# Reading the interface of a minibinder against a MerR regulator

The starting design was a 67-residue minibinder that laid two helices against a MerR-family DNA-binding transcriptional regulator from Actinomycetes. None of the binders described here was made or assayed, so every structure and every effect on binding is a computed prediction.

Target sequence: MAESLLDIAEVAERSGLAPSALRFYENRGLIASAGRNGLRRTYRPEVLDRLALIACARGAGFTIAEIARFLLATPDDTKLRAHMAEKARALEEDIARLTRMRDGLRHASTCMHEPLVECPDFKHSFRRSAALTEPSPGR

Starting binder sequence: SYEGLPPADLVELLKLKARATEKIIYIVETDPRFRGLSPGERERILQALIEEQGRLADRAEEVEARM

Structure prediction before any mutation:
């Protein structure tokens, strides 16, 4: 119980976050300290999983306020669930775009064109990935 | 230059600045003008603001505890 607590410096090191950011998250109710060891705040080790979830949600485009609501959500919060579905759809589009880019790069790594950027398959892949506008074809 | 303020006034000022920083974070998260930044640029701005808010809140708590 008390033996498994982490102080704020240990949490900062393992999460990659500055102690001031941990303080911000605590003030906003996204994480909770377990107490203090002297002057230092302490946390249950599960805070690391919570911080990883917060980082993931921020990467998906959720605001701090949305994340706070998400952490308390139950299945009957239909507006939040719809918002989660929309974020998932946006991520699906990003995955498709990045997959096409990856495939173009893989092709270019084996392509014999000189220069490599003139490969038609390479140019086609990046046109679809980057801008949704059709560049002039290479020769 | 907050160093010359009475402690109660300093705490109040630090809390006001912390609240203002929270509002700025919300603006960066939601205002369309910031959608034009690359995700990395916006994240760096947000991270800096989050850290500043935390520092202001910590400073306010520290001064308040010594009152």
């Amino acid at each position: 119980m008390a033996e498994s607590l982490l102080d704020i410096a240990e949490v900062a090191e393992r999460s990659g976050l500055a102690p001031s950011a941990l303080r911000f998250y605590e003030n906003r109710g996204l994480i909770a300290s377990a107490g203090r060891n002297g002057l230092r705040r302490t946390y249950r080790p599960e805070v690391l999983d919570r911080l990883a979830l917060i980082a993931c949600a921020r990467g998906a485009g959720f605001t701090i306020a949305e994340i706070a609501r998400f952490l308390l959500a139950t299945p009957d919060d239909t507006k939040l669930r719809a918002h989660m579905a929309e974020k998932a759809r946006a991520l699906e589009e990003d995955i498709a775009r990045l997959t096409r880019m990856r495939d173009g790069l893989r092709h270019a790594s084996t392509c014999m064109h000189e220069p490599l950027v003139e490969c038609p398959d390479f140019k086609h892949s990046f046109r679809r990935s980057a801008a949704l506008t059709e560049p002039s074809p290479g020769r | 230059s907050y160093e010359g303020l009475p402690p109660a006034d300093l705490v109040e000022l630090l809390k006001l600045k912390a609240r203002a920083t929270e509002k700025i974070i919300y603006i960066v998260e939601t205002d369309p003008r910031f959608r034009g930044l690359s995700p990395g640029e916006r994240e760096r701005i947000l991270q800096a603001l989050i850290e500043e808010q935390g520092r202001l809140a910590d400073r306010a708590e520290e001064v308040e505890a010594r009152m």

On the binder's first helix, E22 rested against target R28 and I25 against target F24, while E29 touched target T63 and I64 and hydrogen-bonded to the backbone of I64. On the second helix, E43 formed a salt bridge and Q47 a hydrogen bond with target R58. Binder I50 lay on target A21 and F24, and binder Q53 also met F24. Binder E51 sat against target A18 and made a backbone hydrogen bond with target S20. Farther along, binder D58 paired with target R23, and binder E61 with target R23, R36 and R41.

## The N-terminus and the first helix

Y2E was predicted to be neutral. Position 2 lay in a binder loop, and neither tyrosine nor glutamate kept any lasting contact with the target, which probably explains why so large a chemical change mattered so little. The starting sequence remained the best design so far.

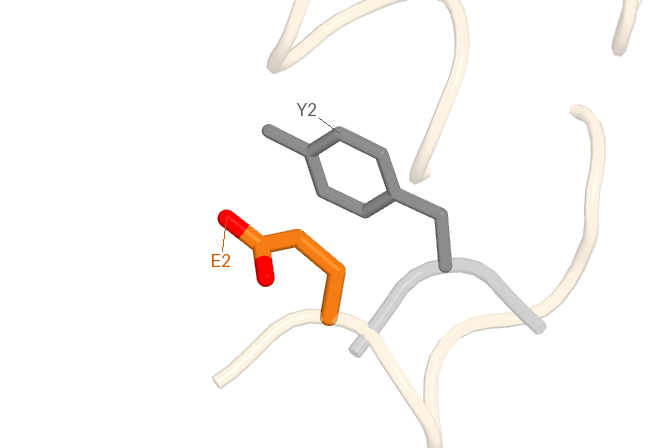
Binder mutation Y2E, with the old side chain gray and the new one orange; target residues, blue in these close-ups, are too distant to appear here. Throughout, dashed lines are the polar contacts of just the one model drawn; the text follows the consensus of the predictions, so the two can differ.

The mutation E29N was predicted to be severely damaging and was dropped. Glutamate had lain against target T63 and I64 and bonded to the I64 backbone, whereas the asparagine design could not be placed reliably on the target. A carboxylate is a good acceptor for a backbone NH, and a shorter, uncharged amide may have been unable to take its place.

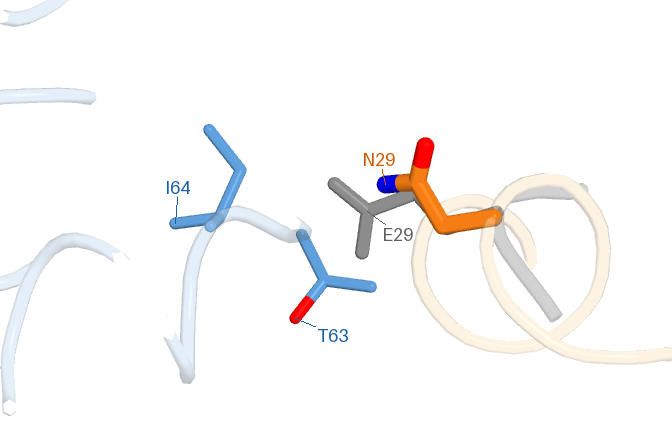
Binder E29N, laid onto the earlier design's pose beside target T63 and I64.

E29D was also predicted to be strongly deleterious. Aspartate preserved the negative charge, yet the arrangement at target T63 and I64 again gave way to an uncertain pose. Both replacements were one carbon shorter than glutamate, which suggests that reach mattered here and that charge alone was insufficient. The binder kept E29.

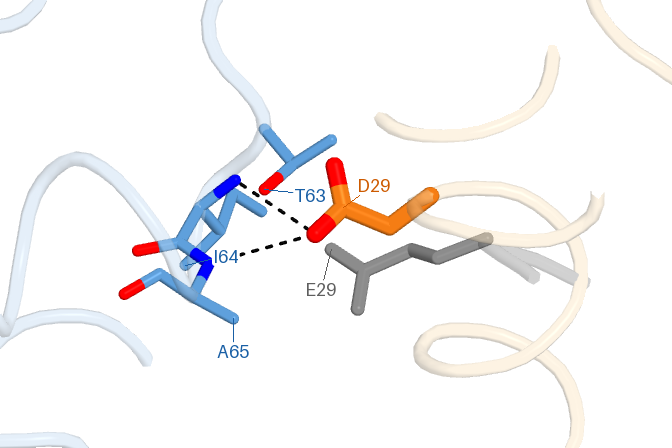
Binder E29D with target T63, I64 and A65.

## Along the second helix

For Q47D+I50F, the predicted effect was highly damaging. Binder Q47 had hydrogen-bonded to target R58, and I50 had fitted against target A21 and F24; with both changed, no dependable pose emerged. Aspartate may have fallen short of the arginine, or phenylalanine may have crowded a space suited to isoleucine. The two effects could not be separated, and neither mutation was kept.

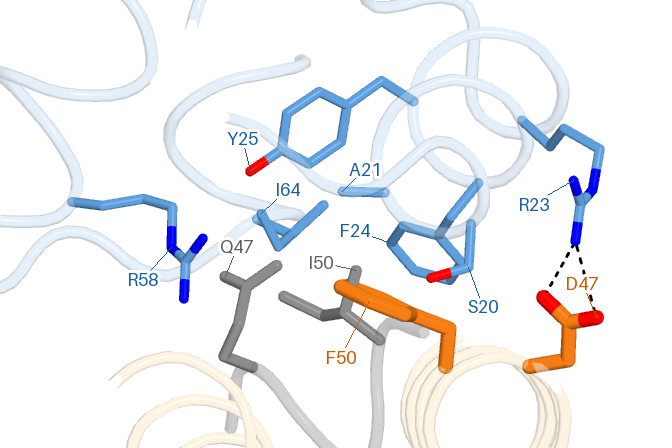
Binder Q47D+I50F among target residues including A21, F24, Y25 and R58.

Shortening another glutamate, in E51D, was predicted to be deleterious. The original residue had touched target A18 and made a backbone hydrogen bond with S20, but the new design's placement was uncertain. Since the charge was unchanged, the loss may reflect poorer packing or aspartate's weaker preference for helices. Glutamate stayed.

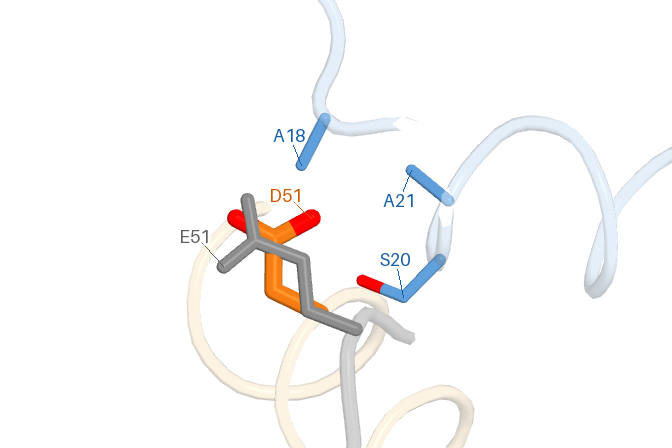
Binder E51D next to target A18, S20 and A21.

The design carrying E43W was predicted to be damaging to binding and was set aside. Tryptophan could not reproduce the salt bridge between binder E43 and target R58, and no trustworthy pose showed where the ring went. Losing the charge pair is a plausible cause, although the added bulk could have contributed.

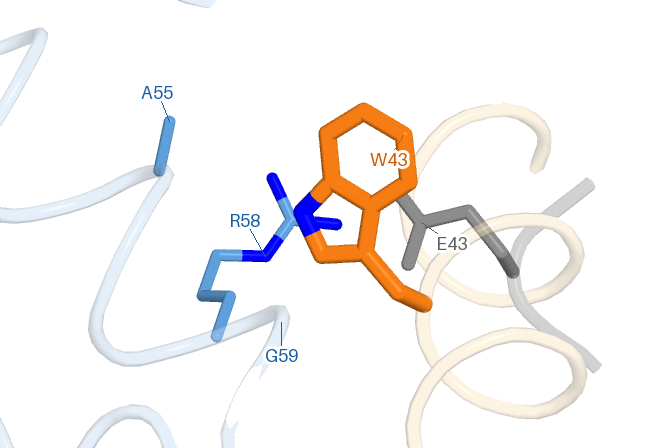
Binder E43W with target A55, R58 and G59.

D58P was predicted to be very deleterious and was discarded. Aspartate had both rested against target R23 and formed a salt bridge with it, while the proline design had no well-defined position on the target. Proline lacks the backbone NH that a helix needs for its internal hydrogen bonds, so it may have distorted the second helix as well as removing a charge.

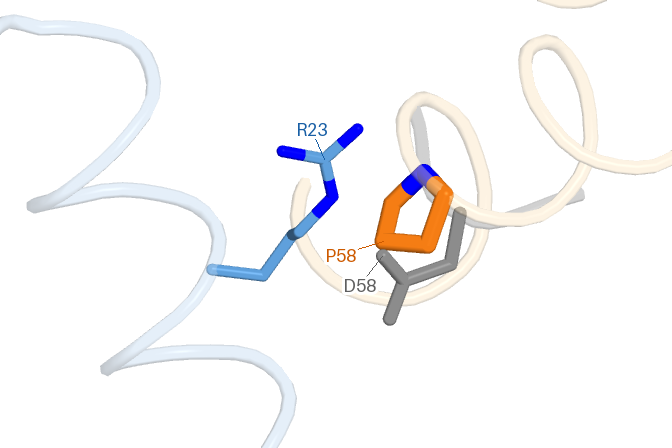
Binder D58P, superimposed on the earlier design's pose near target R23.

The charge reversal E61R was predicted to be severely damaging. Glutamate had formed salt bridges with target R23, R36 and R41, and with arginine in its place the complex could not be modelled with confidence. A positive side chain facing this cluster would probably turn attraction into repulsion. The starting sequence was still the best design so far.

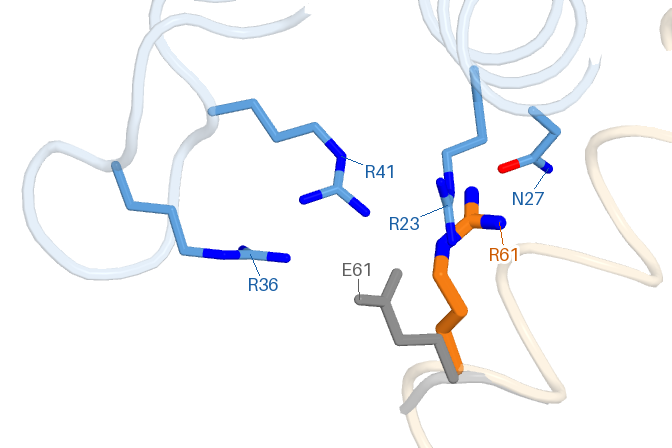
Binder E61R, laid onto the earlier design's pose with target R23, N27, R36 and R41.

## The connecting loop and the patch around target R58

F34Y was predicted to be beneficial, and it became the best design so far. This position lay in the loop between the binder's helices, and neither ring made steady contact with the target. The contacts therefore do not explain why adding a hydroxyl group helped.

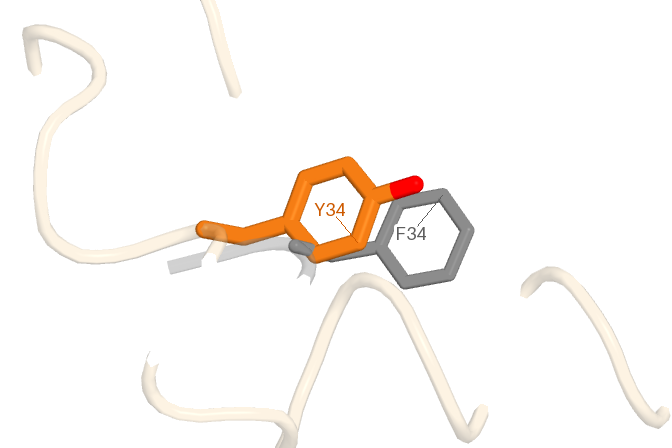
Binder F34Y, with no target residue near enough to be drawn.

On that background, E43R was predicted to be strongly deleterious and was rejected. It replaced the salt-bridge partner of target R58 with a like charge, and the binder's placement became unreliable. Together with the tryptophan result, this suggests that the acid at binder position 43 was useful, with repulsion perhaps adding to the cost of losing it.

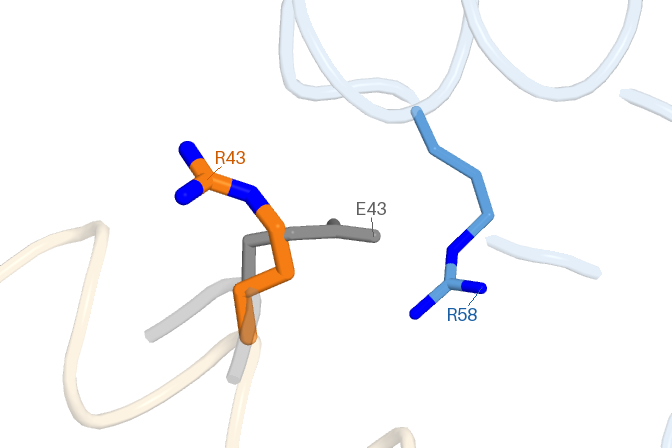
Binder E43R and target R58.

The pair L46W+Q53D was predicted to be damaging. Binder L46 had only grazed target R58, whereas tryptophan lay against target Y25, R58 and I64. Position 53 touched target F24 both before and after. Elsewhere, binder I50 gained contact with target Y25 and binder A57 with target R23, but binder E29 lost its packing against target I64 and binder Q47 its hydrogen bond to target R58.

New contacts thus did not guarantee a better design. The large ring may have disturbed its neighbours, or aspartate may have been a poor partner for an aromatic surface. Neither mutation was carried forward.

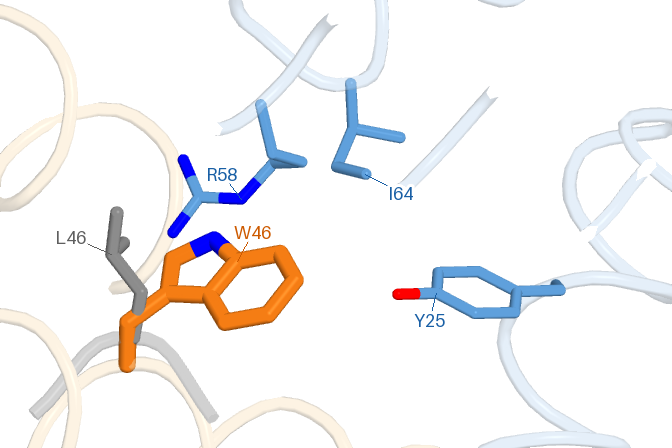
Binder L46W with target Y25, R58 and I64.

## Target F24 and the arginine cluster

Q53A was predicted to be advantageous and joined F34Y in the best design so far. Alanine still touched target F24, as glutamine had, and binder E22 now reached that ring too. A small, nonpolar residue that favors helices may have let the binder settle more comfortably around F24, which a charged aspartate would be less likely to do. Binder E29 again lost its packing against target I64, so that loss alone probably did not explain the previous design's decline.

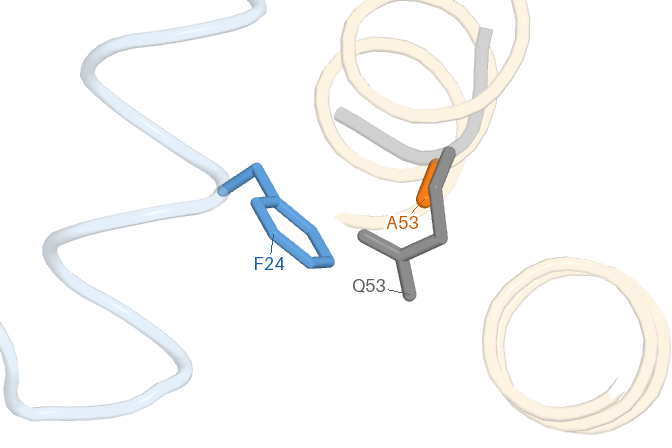
Binder Q53A beside target F24.

Next came A57L+E61D, predicted to be beneficial. Alanine had scarcely reached target R23, while leucine lay against both R23 and N27. The shorter acid at binder position 61 kept salt bridges with target R23 and R36 but gave up R41, and binder D58 switched its salt bridge from target R23 to R41.

Each arginine in the cluster therefore still had an acidic partner, and leucine offered a nonpolar surface suited to the long stem of R23. That combination plausibly explains the gain, although neither mutation was examined alone. Both entered the best design so far.

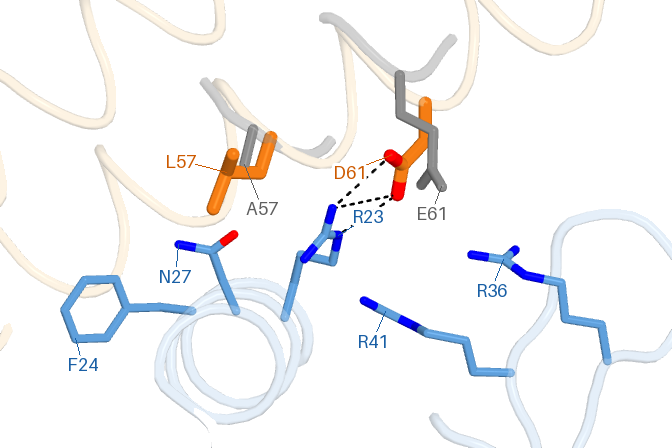
Binder A57L+E61D with target R23, F24, N27, R36 and R41.

K23E+D58M was predicted to be tolerated, with no clear gain, and was not adopted. Binder position 23, on the first helix, had no persistent target contact with either charge. At binder position 58, methionine gave up the salt bridge to target R41, stayed against target R23 and added contacts with target P19 and S20. New packing may have offset the lost charge pair. This also fits the idea that proline had harmed the helix itself, though the surrounding sequence had since changed.

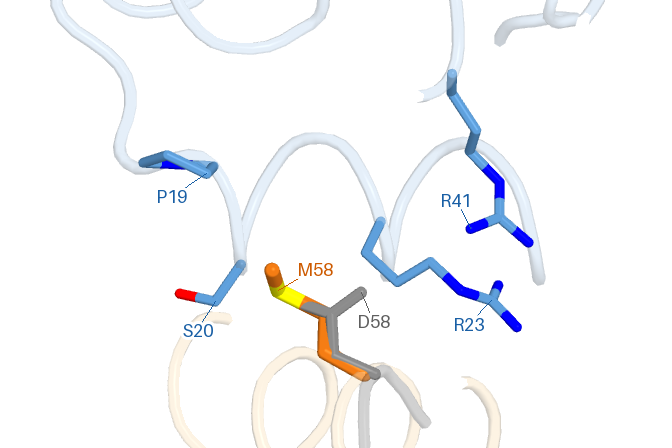
Binder D58M with target P19, S20, R23 and R41.

## Around the edges of the interface

The prediction for I24E+G36A was neutral. Binder position 24 lay in the first helix and position 36 in the connecting loop, and neither engaged the target consistently before or after mutation. With no evident benefit from the added charge and methyl group together, the best design so far stayed as it was.

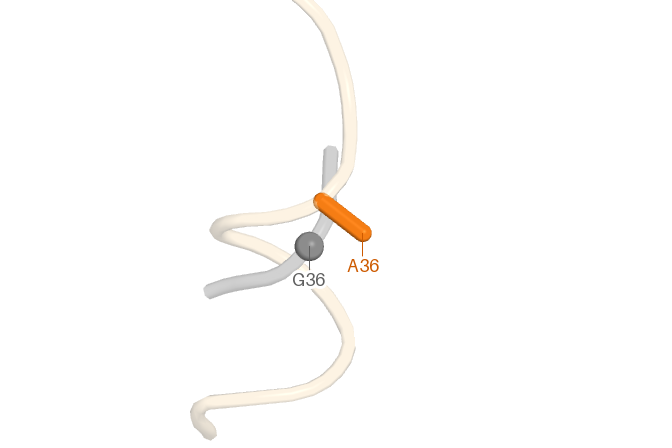
Binder G36A, with no target residue within drawing distance.

T21I was predicted to be tolerated but brought no advantage, so threonine remained. Isoleucine made this first-helix position more hydrophobic, yet like threonine it formed no stable contact with the target. The extra nonpolar surface apparently had nothing on the target to cover.

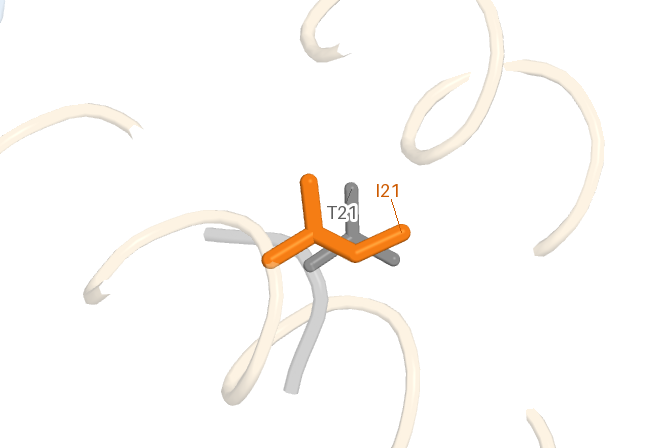
Binder T21I, with the target too far away to be shown.

In the connecting loop, S38P was predicted to be neutral and was not retained. Neither serine nor proline held a contact with the target. Loops often accommodate proline more readily than helices do, which may account for the contrast with D58P in the binding helix.

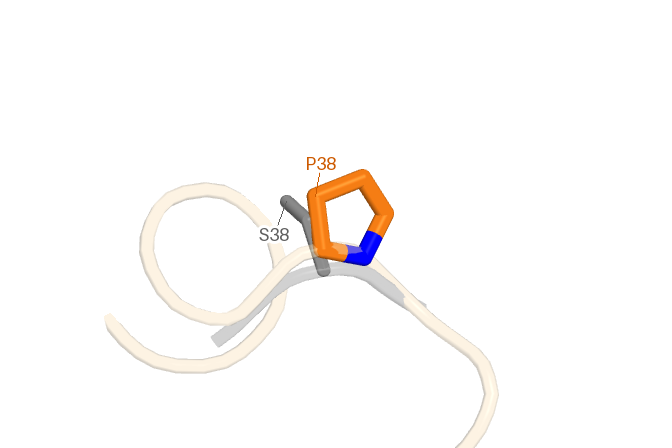
Binder S38P, without any target residue close enough to draw.

## The interface as a whole

The best design overall was F34Y+Q53A+A57L+E61D. Together these mutations were predicted to be highly advantageous relative to the start, and the interface was modelled with confidence.

Final binder sequence: SYEGLPPADLVELLKLKARATEKIIYIVETDPRYRGLSPGERERILQALIEEAGRLLDRADEVEARM

Most of the original contacts persisted. Binder E22 now touched target F24 as well as R28 and hydrogen-bonded to target N27, while the bond from binder Q47 to target R58 was no longer among the steady contacts.

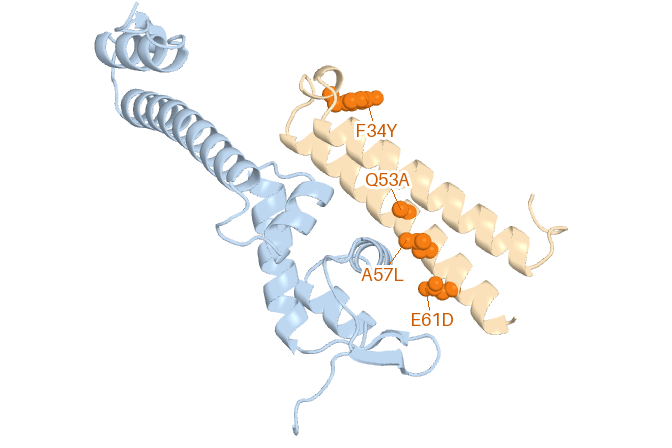
The whole final complex, with the target pale blue, the binder pale orange and the side chains that differ from the start as orange spheres.

Against this target, the predictions favored a nonpolar centre flanked by acids. Binder I25, I50 and A53 gathered around target F24, with alanine preferred to glutamine at 53, and L57 extended the packing to target R23 and N27. Full-length glutamate was favored at binder position 29, facing the target I64 backbone, and at 51, beside target A18 and S20. An acid suited binder position 43, opposite target R58, and position 61, at the arginine cluster, where aspartate served in combination with L57. Binder position 58 accepted aspartate or, alongside K23E, methionine. Away from the interface, tyrosine was preferred at 34 for no evident reason, and the other changes made little difference.

The predictions argued against placing positive charges opposite the target's arginines, shortening binder E29 or E51, or putting proline into the second helix. Large aromatic residues at binder positions 43, 46 and 50 also called for caution, although those at 46 and 50 were examined only alongside another mutation.